Engineer: The target is the PCYCGC domain-containing protein from the Burkholderia cepacia complex, possibly just one domain of it.

Target sequence: MQFPDIAVRHAYWVATQIPATLNKLYCWCGCENRGEHRSNLQCFEDKMAVSCPVCQGTAEIAYQMTQAGVRDAAKIQAAVDAKWAPKG

Starting nanobody, numbered sequentially along the chain: QVQLVESGGGVVQAGGSLRLSCAASGSGVRITLMAWYRQAPGNVRRLVAAILARVGFANYEDSVRGRFTISRDNAENTVSLQMNSLKPEDTAIYYCNVFYLYLSNGEDDVSWGQGTQVTVSS

Co-folded model of the target and the binder:
């Protein structure tokens, strides 16, 4: 199955490349049915991530940091939180 | 924990085909992603192909794209890897890998198969 939008396709591709990393990351997506996902990997098991910039953005942060040699899930999560967590 | 049973490996001539199969046994789980990895002697384990279980999005290592096809069985939590136009460099131990969650509590887990040998002779 292919997605027509290249940004969406890239995000789903990331999930196939670094599933262990995404599985350790909490995603701040705001949709009612998806706000309590245990991991960013779960965002990509169905079409939920297709219309979710938070899901896609979380995966992109993980991908960029992994490419830069950062593998520590806690450090990646901190960057995810800085970008996507609600300000409180 | 999900147990994985791999089959279909063996010895084949270059240019030949093999079909690997991996059955995920275990009740009360939802599969997130199924994948095949391979490890040649002296090398690290590397991704060959992965499929996101419900959406069906699949991806391949560049060296196998167009020759290998990953697919999943609709009913049985089985992933297969059809390997065509095999080359000696495809020789490796192939491992099934499955990410899943327990329906009872939503917790995530991952399982690995024990590996199946593929040997491609020239």
């Amino acid at each position: 199955m292919q997605f027509p939008d290249i940004a969406v396709r890239h995000a789903y591709w990331v999930a196939t490349q670094i599933p262990a990393t995404l599985n350790k990351l909490y995603c701040w997506c705001g949709c009612e049915n998806r706000g309590e996902h245990r991991s960013n990997l779960q965002c990509f098991e169905d079409k939920m991530a297709v219309s979710c910039p938070v899901c896609q953005g979380t995966a992109e942060i993980a991908y960029q940091m992994t490419q830069a040699g950062v593998r520590d899930a806690a450090k990646i999560q901190a960057a995810v939180d800085a970008k996507w967590a609600p300000k409180g | 924990q999900v147990q994985l049973v791999e089959s279909g490996g063996g010895v084949v001539q270059a240019g030949g085909s093999l079909r690997l199969s991996c059955a995920a046994s275990g009740s009360g789980v939802r599969i997130t992603l199924m994948a095949w990895y391979r490890q040649a002697p002296g090398n690290v384990r590397r991704l060959v192909a992965a499929i996101l279980a419900r959406v069906g999005f699949a991806n391949y290592e560049d060296s196998v794209r167009g020759r290998f096809t990953i697919s999943r069985d609709n009913a049985e939590n089985t992933v297969s890897l059809q390997m065509n136009s095999l080359k000696p460099e495809d020789t490796a131990i192939y491992y099934c890998n499955v990410f899943y969650l327990y329906l009872s509590n939503g917790e995530d887990d991952v399982s690995w198969g024990q590996g199946t040998q593929v040997t491609v002779s020239s």

Analyst: All structures and binding outcomes here are computer predictions, not measurements.

Engineer: The first round is L33G/N105T. Binder Leu33 in CDR1 rests on target Pro19, while Asn105 in CDR3 grazes target Arg38. What happens?

Analyst: This is expected to hurt. Neither new residue holds a steady contact, the pose shifts, and binder Arg54 loses its salt bridge to target Glu45. Glycine probably removes useful hydrophobic support.

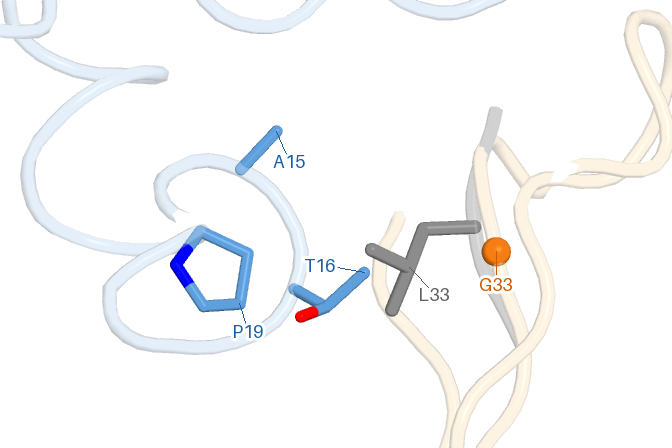
L33G near target Ala15, Thr16 and Pro19, with the old side chain gray, the new orange and target residues blue. The close-ups each come from a single predicted structure, whose polar contacts are dashed; some don't hold up in repeat predictions, and the text doesn't count them.

Engineer: And R54F/A58T, in CDR2? Arg54 forms salt bridges with target Glu45 and Asp46; Ala58 has no stable partner.

Analyst: The pair is expected to help and becomes the parent sequence. Phe54 only brushes target Glu45, and Thr58 target Gln2, while binder Gly106 gains a backbone hydrogen bond to target Asn23. Those salt bridges seem dispensable, but the gain has no clear source.

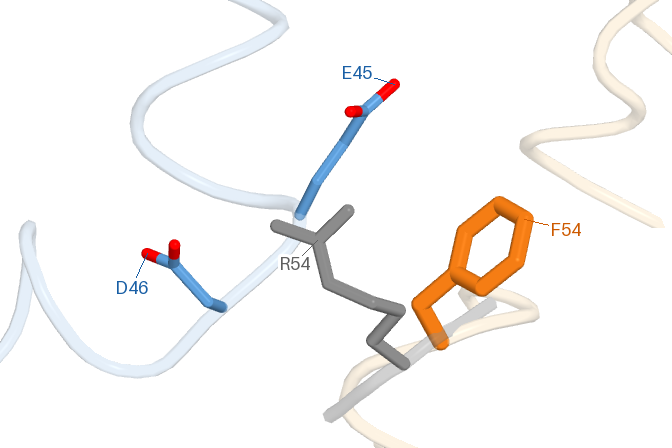
R54F beside target Glu45 and Asp46.

Engineer: Next is T32V/A53M/F54R, restoring the arginine. Thr32 sits against target Glu45, Phe54 skims it, and Ala53 has no steady contact.

Analyst: It is expected to help, so all three carry forward. Val32 lies against target Leu41 and Glu45, Arg54 leans on Glu45, and Met53 finds no partner. Valine may suit the nonpolar leucine better than threonine, though no replacement is isolated.

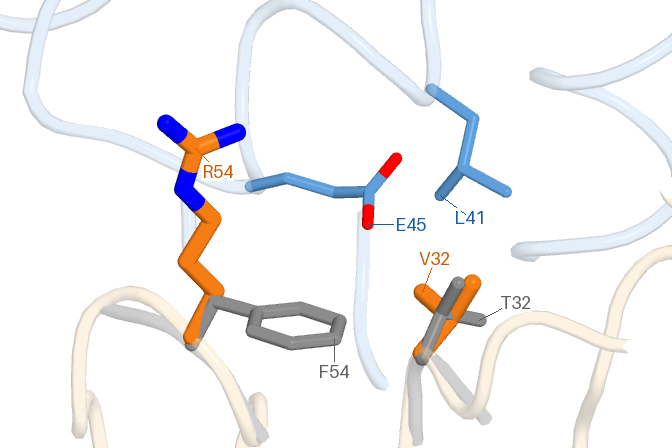
T32V and F54R with target Leu41 and Glu45.

Engineer: What about L52T/V55N/F99Y? Leu52 contacts target Thr16. Val55 contacts target Tyr12, Glu45 and Asp46, bonding backbone to backbone with Glu45. Phe99 covers target Pro19, Ala20 and Leu41.

Analyst: That is expected to hurt badly. Thr52 hardly reaches target Thr16, and Asn55 leaves target Tyr12, hydrogen-bonding to the backbone of Phe44, Glu45 and Asp46. Tyr99 keeps its partners, but CDR3 loses hydrogen bonds to target Asn23. The new polar bonds may not repay the lost packing.

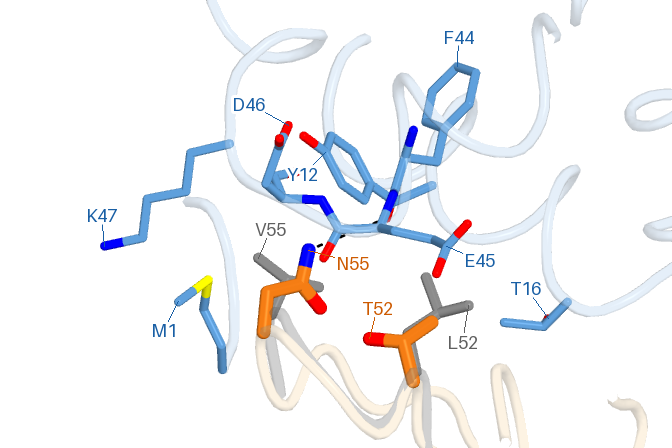
V55N and L52T near target Tyr12, Thr16, Phe44, Glu45 and Asp46.

Engineer: L52V/V55I keeps those same CDR2 positions hydrophobic. How does it fare?

Analyst: It is expected to hurt. Val52 makes only glancing contacts. Ile55 reaches target Met1 and Lys47 but gives up Tyr12 and the backbone bond to Glu45. Shape apparently matters as well as hydrophobicity.

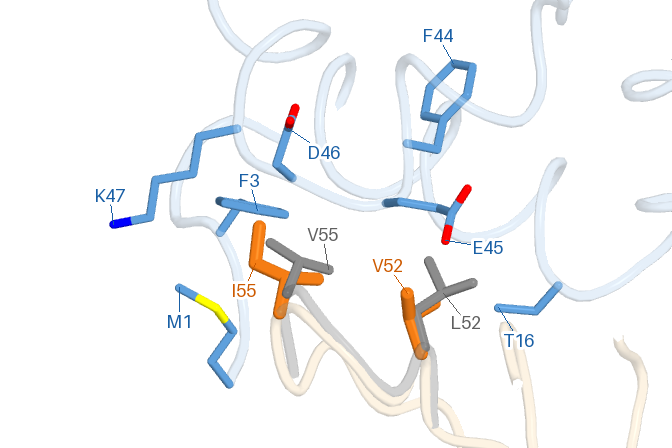
V55I and L52V near target Met1, Thr16, Glu45, Asp46 and Lys47.

Engineer: Consider T58E/L101R. In the parent sequence, Thr58 hydrogen-bonds to target Met1 and Gln2, and Leu101 grazes target Asn23 and Leu41.

Analyst: Little change is expected, and the parent sequence stays. Arg101 meets target Asn23 and Gln42 and forms a salt bridge with Glu45, but binder Arg30 loses its own, and Glu58 disengages. Gains and losses may cancel.

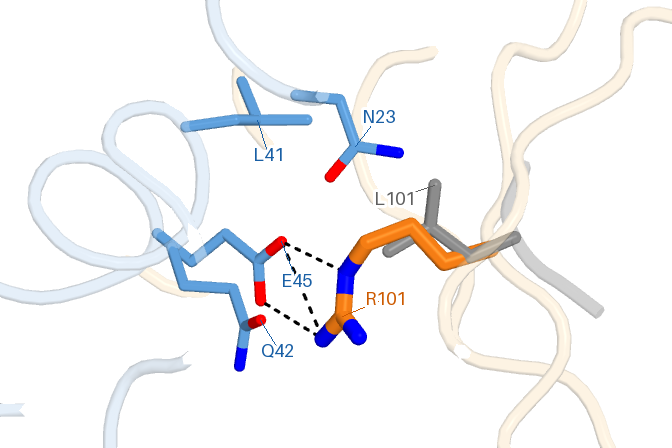
L101R with target Asn23, Leu41, Gln42 and Glu45.

Engineer: Then F57V/L101D? Phe57 in CDR2 nestles among target Phe3, Arg9, Tyr12, Trp13 and Thr16; Leu101 is only lightly engaged.

Analyst: These replacements are expected to hurt. Asp101 gains a hydrogen bond to target Asn23 and a salt bridge to Arg38, but Val57 reaches only target Met1, Phe3 and Tyr12. Valine is probably too small for this aromatic patch.

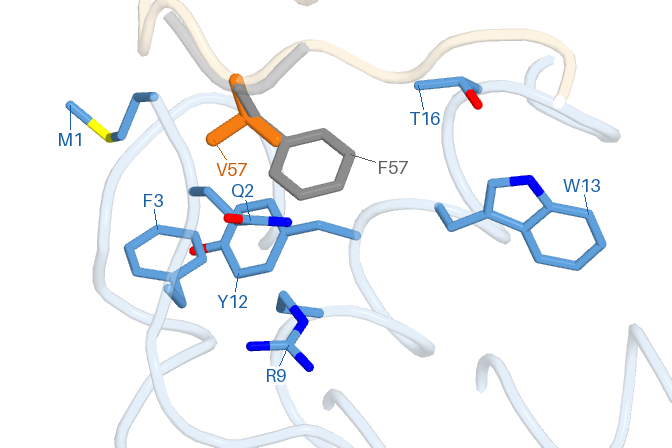
F57V among target Phe3, Arg9, Tyr12, Trp13 and Thr16.

Engineer: How about L33E/R54Y/F57I? Leu33 now rests on target Thr16, Arg54 on target Glu45, and Phe57 in the aromatic patch.

Analyst: The combination is expected to hurt severely. No reliable binding pose emerges, so contacts cannot explain it. Losing the ring at 57 and adding charge at 33 are both plausible causes.

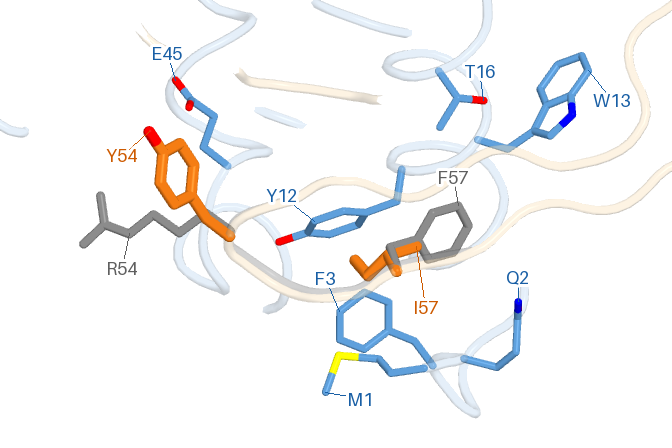
F57I and R54Y, laid onto the earlier design's pose, near target Phe3, Tyr12, Trp13 and Glu45.

Engineer: R30Y/F57W enlarges the ring in that patch and replaces Arg30, which forms a salt bridge with target Glu45.

Analyst: This is expected to hurt greatly. Tyr30 hydrogen-bonds to target Glu45, while Trp57 keeps much of the patch but loses target Trp13. Binder Val55 also leaves target Tyr12. The larger ring may fit poorly, though Tyr30 could contribute.

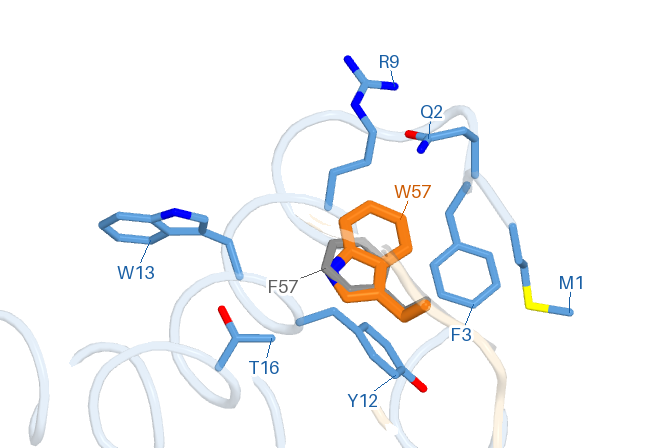
F57W among target Phe3, Arg9, Tyr12, Trp13 and Thr16.

Engineer: And V32P/F57W/F99R? Besides Phe57, it replaces Val32, on target Leu41 and Glu45, and Phe99, on target Pro19, Ala20 and Leu41.

Analyst: It is expected to hurt heavily, and the complex has no dependable pose. Proline could distort CDR1, arginine would face a nonpolar surface, and tryptophan may again misfit; their effects cannot be separated.

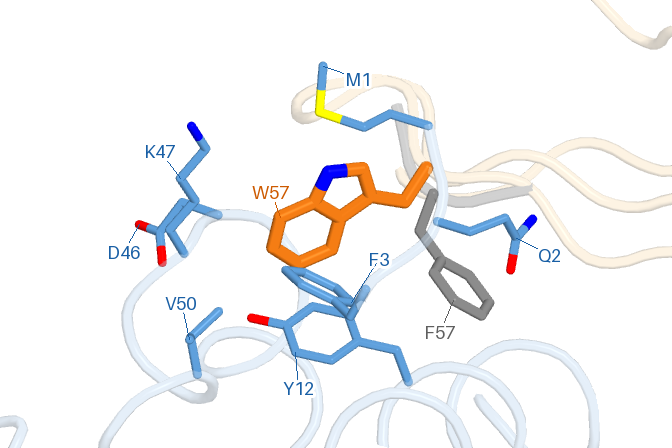
F57W near target Phe3, Tyr12, Asp46, Lys47 and Val50.

Engineer: Now L33S/D108Y. Leu33 contacts target Thr16; Asp108 in CDR3 lies against target Ala20 and hydrogen-bonds to Asn23.

Analyst: Together they are expected to hurt. Ser33 has no lasting contact, and Tyr108 keeps target Ala20 without the hydrogen bond. Either loss could matter.

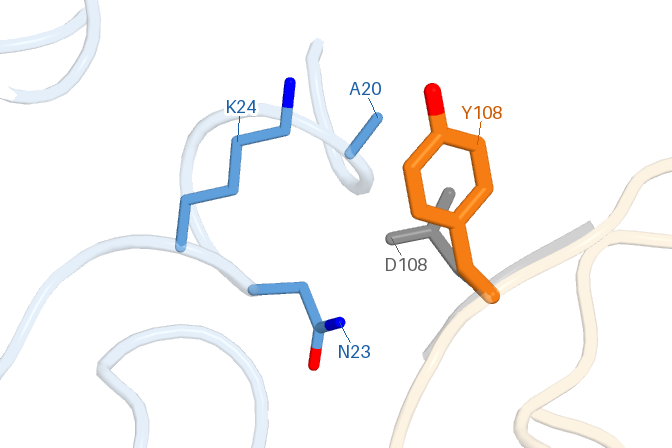
D108Y beside target Ala20, Asn23 and Lys24.

Engineer: What of L52W/V55R/D108L? Leu52 touches target Thr16, Val55 target Tyr12, Glu45 and Asp46, and Asp108 target Ala20 and Asn23.

Analyst: The set is expected to hurt. Trp52 and Leu108 touch more of the target, but Arg55 contacts only target Lys47. The pose moves, and binder Phe57 leaves target Trp13 and Thr16. Added bulk seems to displace CDR2.

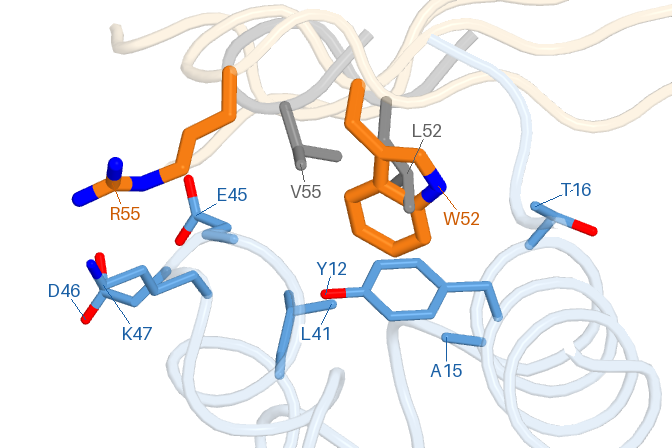
L52W and V55R near target Tyr12, Thr16, Leu41, Glu45 and Lys47.

Engineer: The next round is V32I/F99Y. Val32 meets target Leu41 and Glu45, and Phe99 target Pro19, Ala20 and Leu41.

Analyst: No real difference is expected. Both retain their partners, although CDR3 loses its hydrogen bonds to target Asn23. Those bonds thus look optional, and the harm from L52T/V55N/F99Y more likely comes from CDR2.

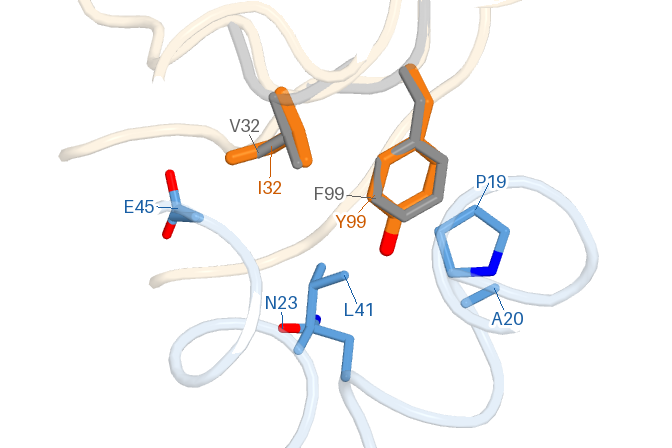
F99Y and V32I with target Pro19, Ala20, Asn23, Leu41 and Glu45.

Engineer: And R30S/E107Q/D109E? Arg30 has its salt bridge to target Glu45, Glu107 brushes target Asn23, and Asp109 has no steady partner.

Analyst: Binding is expected to stay about level. Ser30 only skims target Glu45, and the other positions remain peripheral. The salt bridge seems expendable, which points toward Trp57 as the problem in R30Y/F57W.

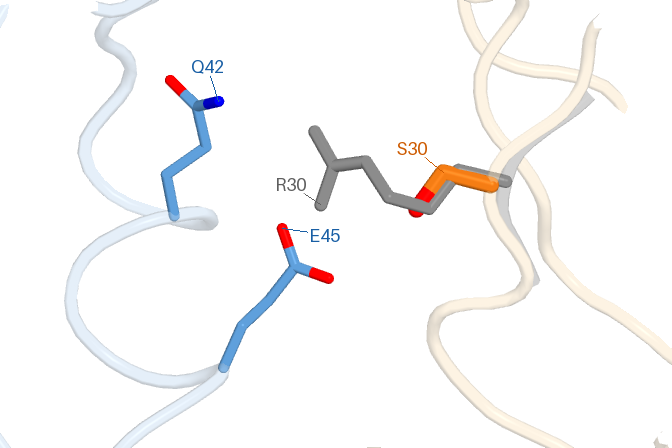
R30S near target Gln42 and Glu45.

Engineer: What does T58N/F99T do? Thr58 bonds to target Met1 and Gln2, and Phe99 spans target Pro19, Ala20 and Leu41.

Analyst: It is expected neither to help nor to hurt. Asn58 preserves the hydrogen bonds, while Thr99 keeps only target Pro19. Binder Leu33, Ala50 and Asp108 gain contacts, perhaps compensating for the missing ring.

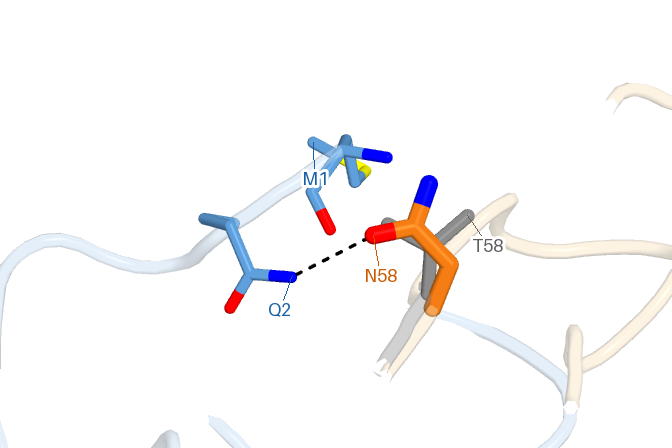
T58N with target Met1 and Gln2.

Engineer: Take F57G/N59L/G106S. Phe57 fills the aromatic patch, Asn59 touches target Trp13 and hydrogen-bonds to Thr16, and Gly106 bonds through its backbone to target Asn23.

Analyst: These are expected to hurt sharply. Ser106 keeps that bond and Leu59 lies against target Tyr12, Trp13 and Thr16, but Gly57 merely brushes target Met1 and Phe3. Losing the ring is the likeliest cause, though the missing Asn59 hydrogen bond may contribute.

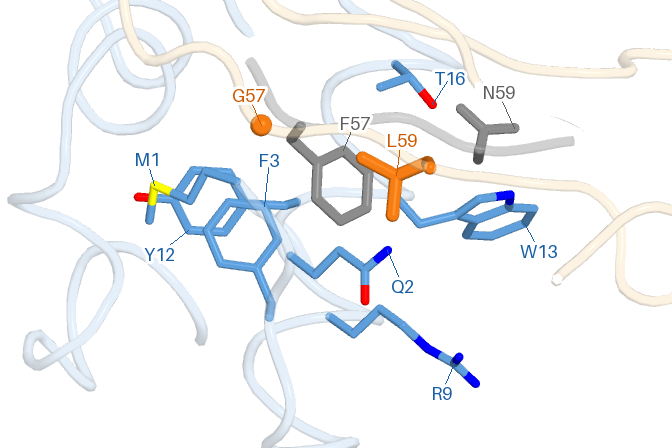
N59L and F57G near target Phe3, Arg9, Tyr12, Trp13 and Thr16.

Engineer: Which design comes out best?

Analyst: The parent sequence from round three, which differs from the start by T32V/A53M/A58T. It is predicted to bind far better, with a confidently modelled interface.

Its sequence: QVQLVESGGGVVQAGGSLRLSCAASGSGVRIVLMAWYRQAPGNVRRLVAAILMRVGFTNYEDSVRGRFTISRDNAENTVSLQMNSLKPEDTAIYYCNVFYLYLSNGEDDVSWGQGTQVTVSS

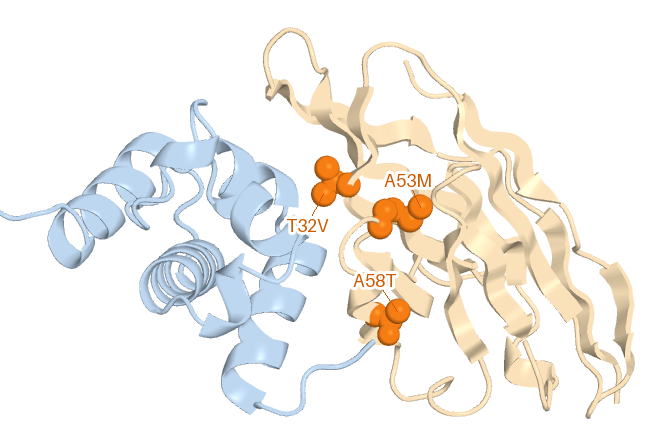
The whole final complex, with the target pale blue, the binder pale orange and side chains that differ from the start as orange spheres.

Engineer: So what does this target want from a binder?

Analyst: The predictions favor an interface centred on CDR2: phenylalanine at 57 against target Phe3, Arg9, Tyr12, Trp13 and Thr16, valine at 55 with its backbone bonded to target Glu45, and leucine at 52 on target Thr16. Alongside, Asn59 bonds to target Thr16, and threonine or asparagine at 58 bonds to the target's N-terminus. In CDR1, they favor leucine at 33 and valine or isoleucine at 32, against target Leu41.

Position 99 tolerates phenylalanine, tyrosine or threonine over target Pro19, while salt bridges to target Glu45 and hydrogen bonds to Asn23 appear negotiable. The predictions argue against shrinking or enlarging Phe57, reshaping Leu52 and Val55 together, or making position 33 tiny or polar, though each of these is only seen alongside other replacements.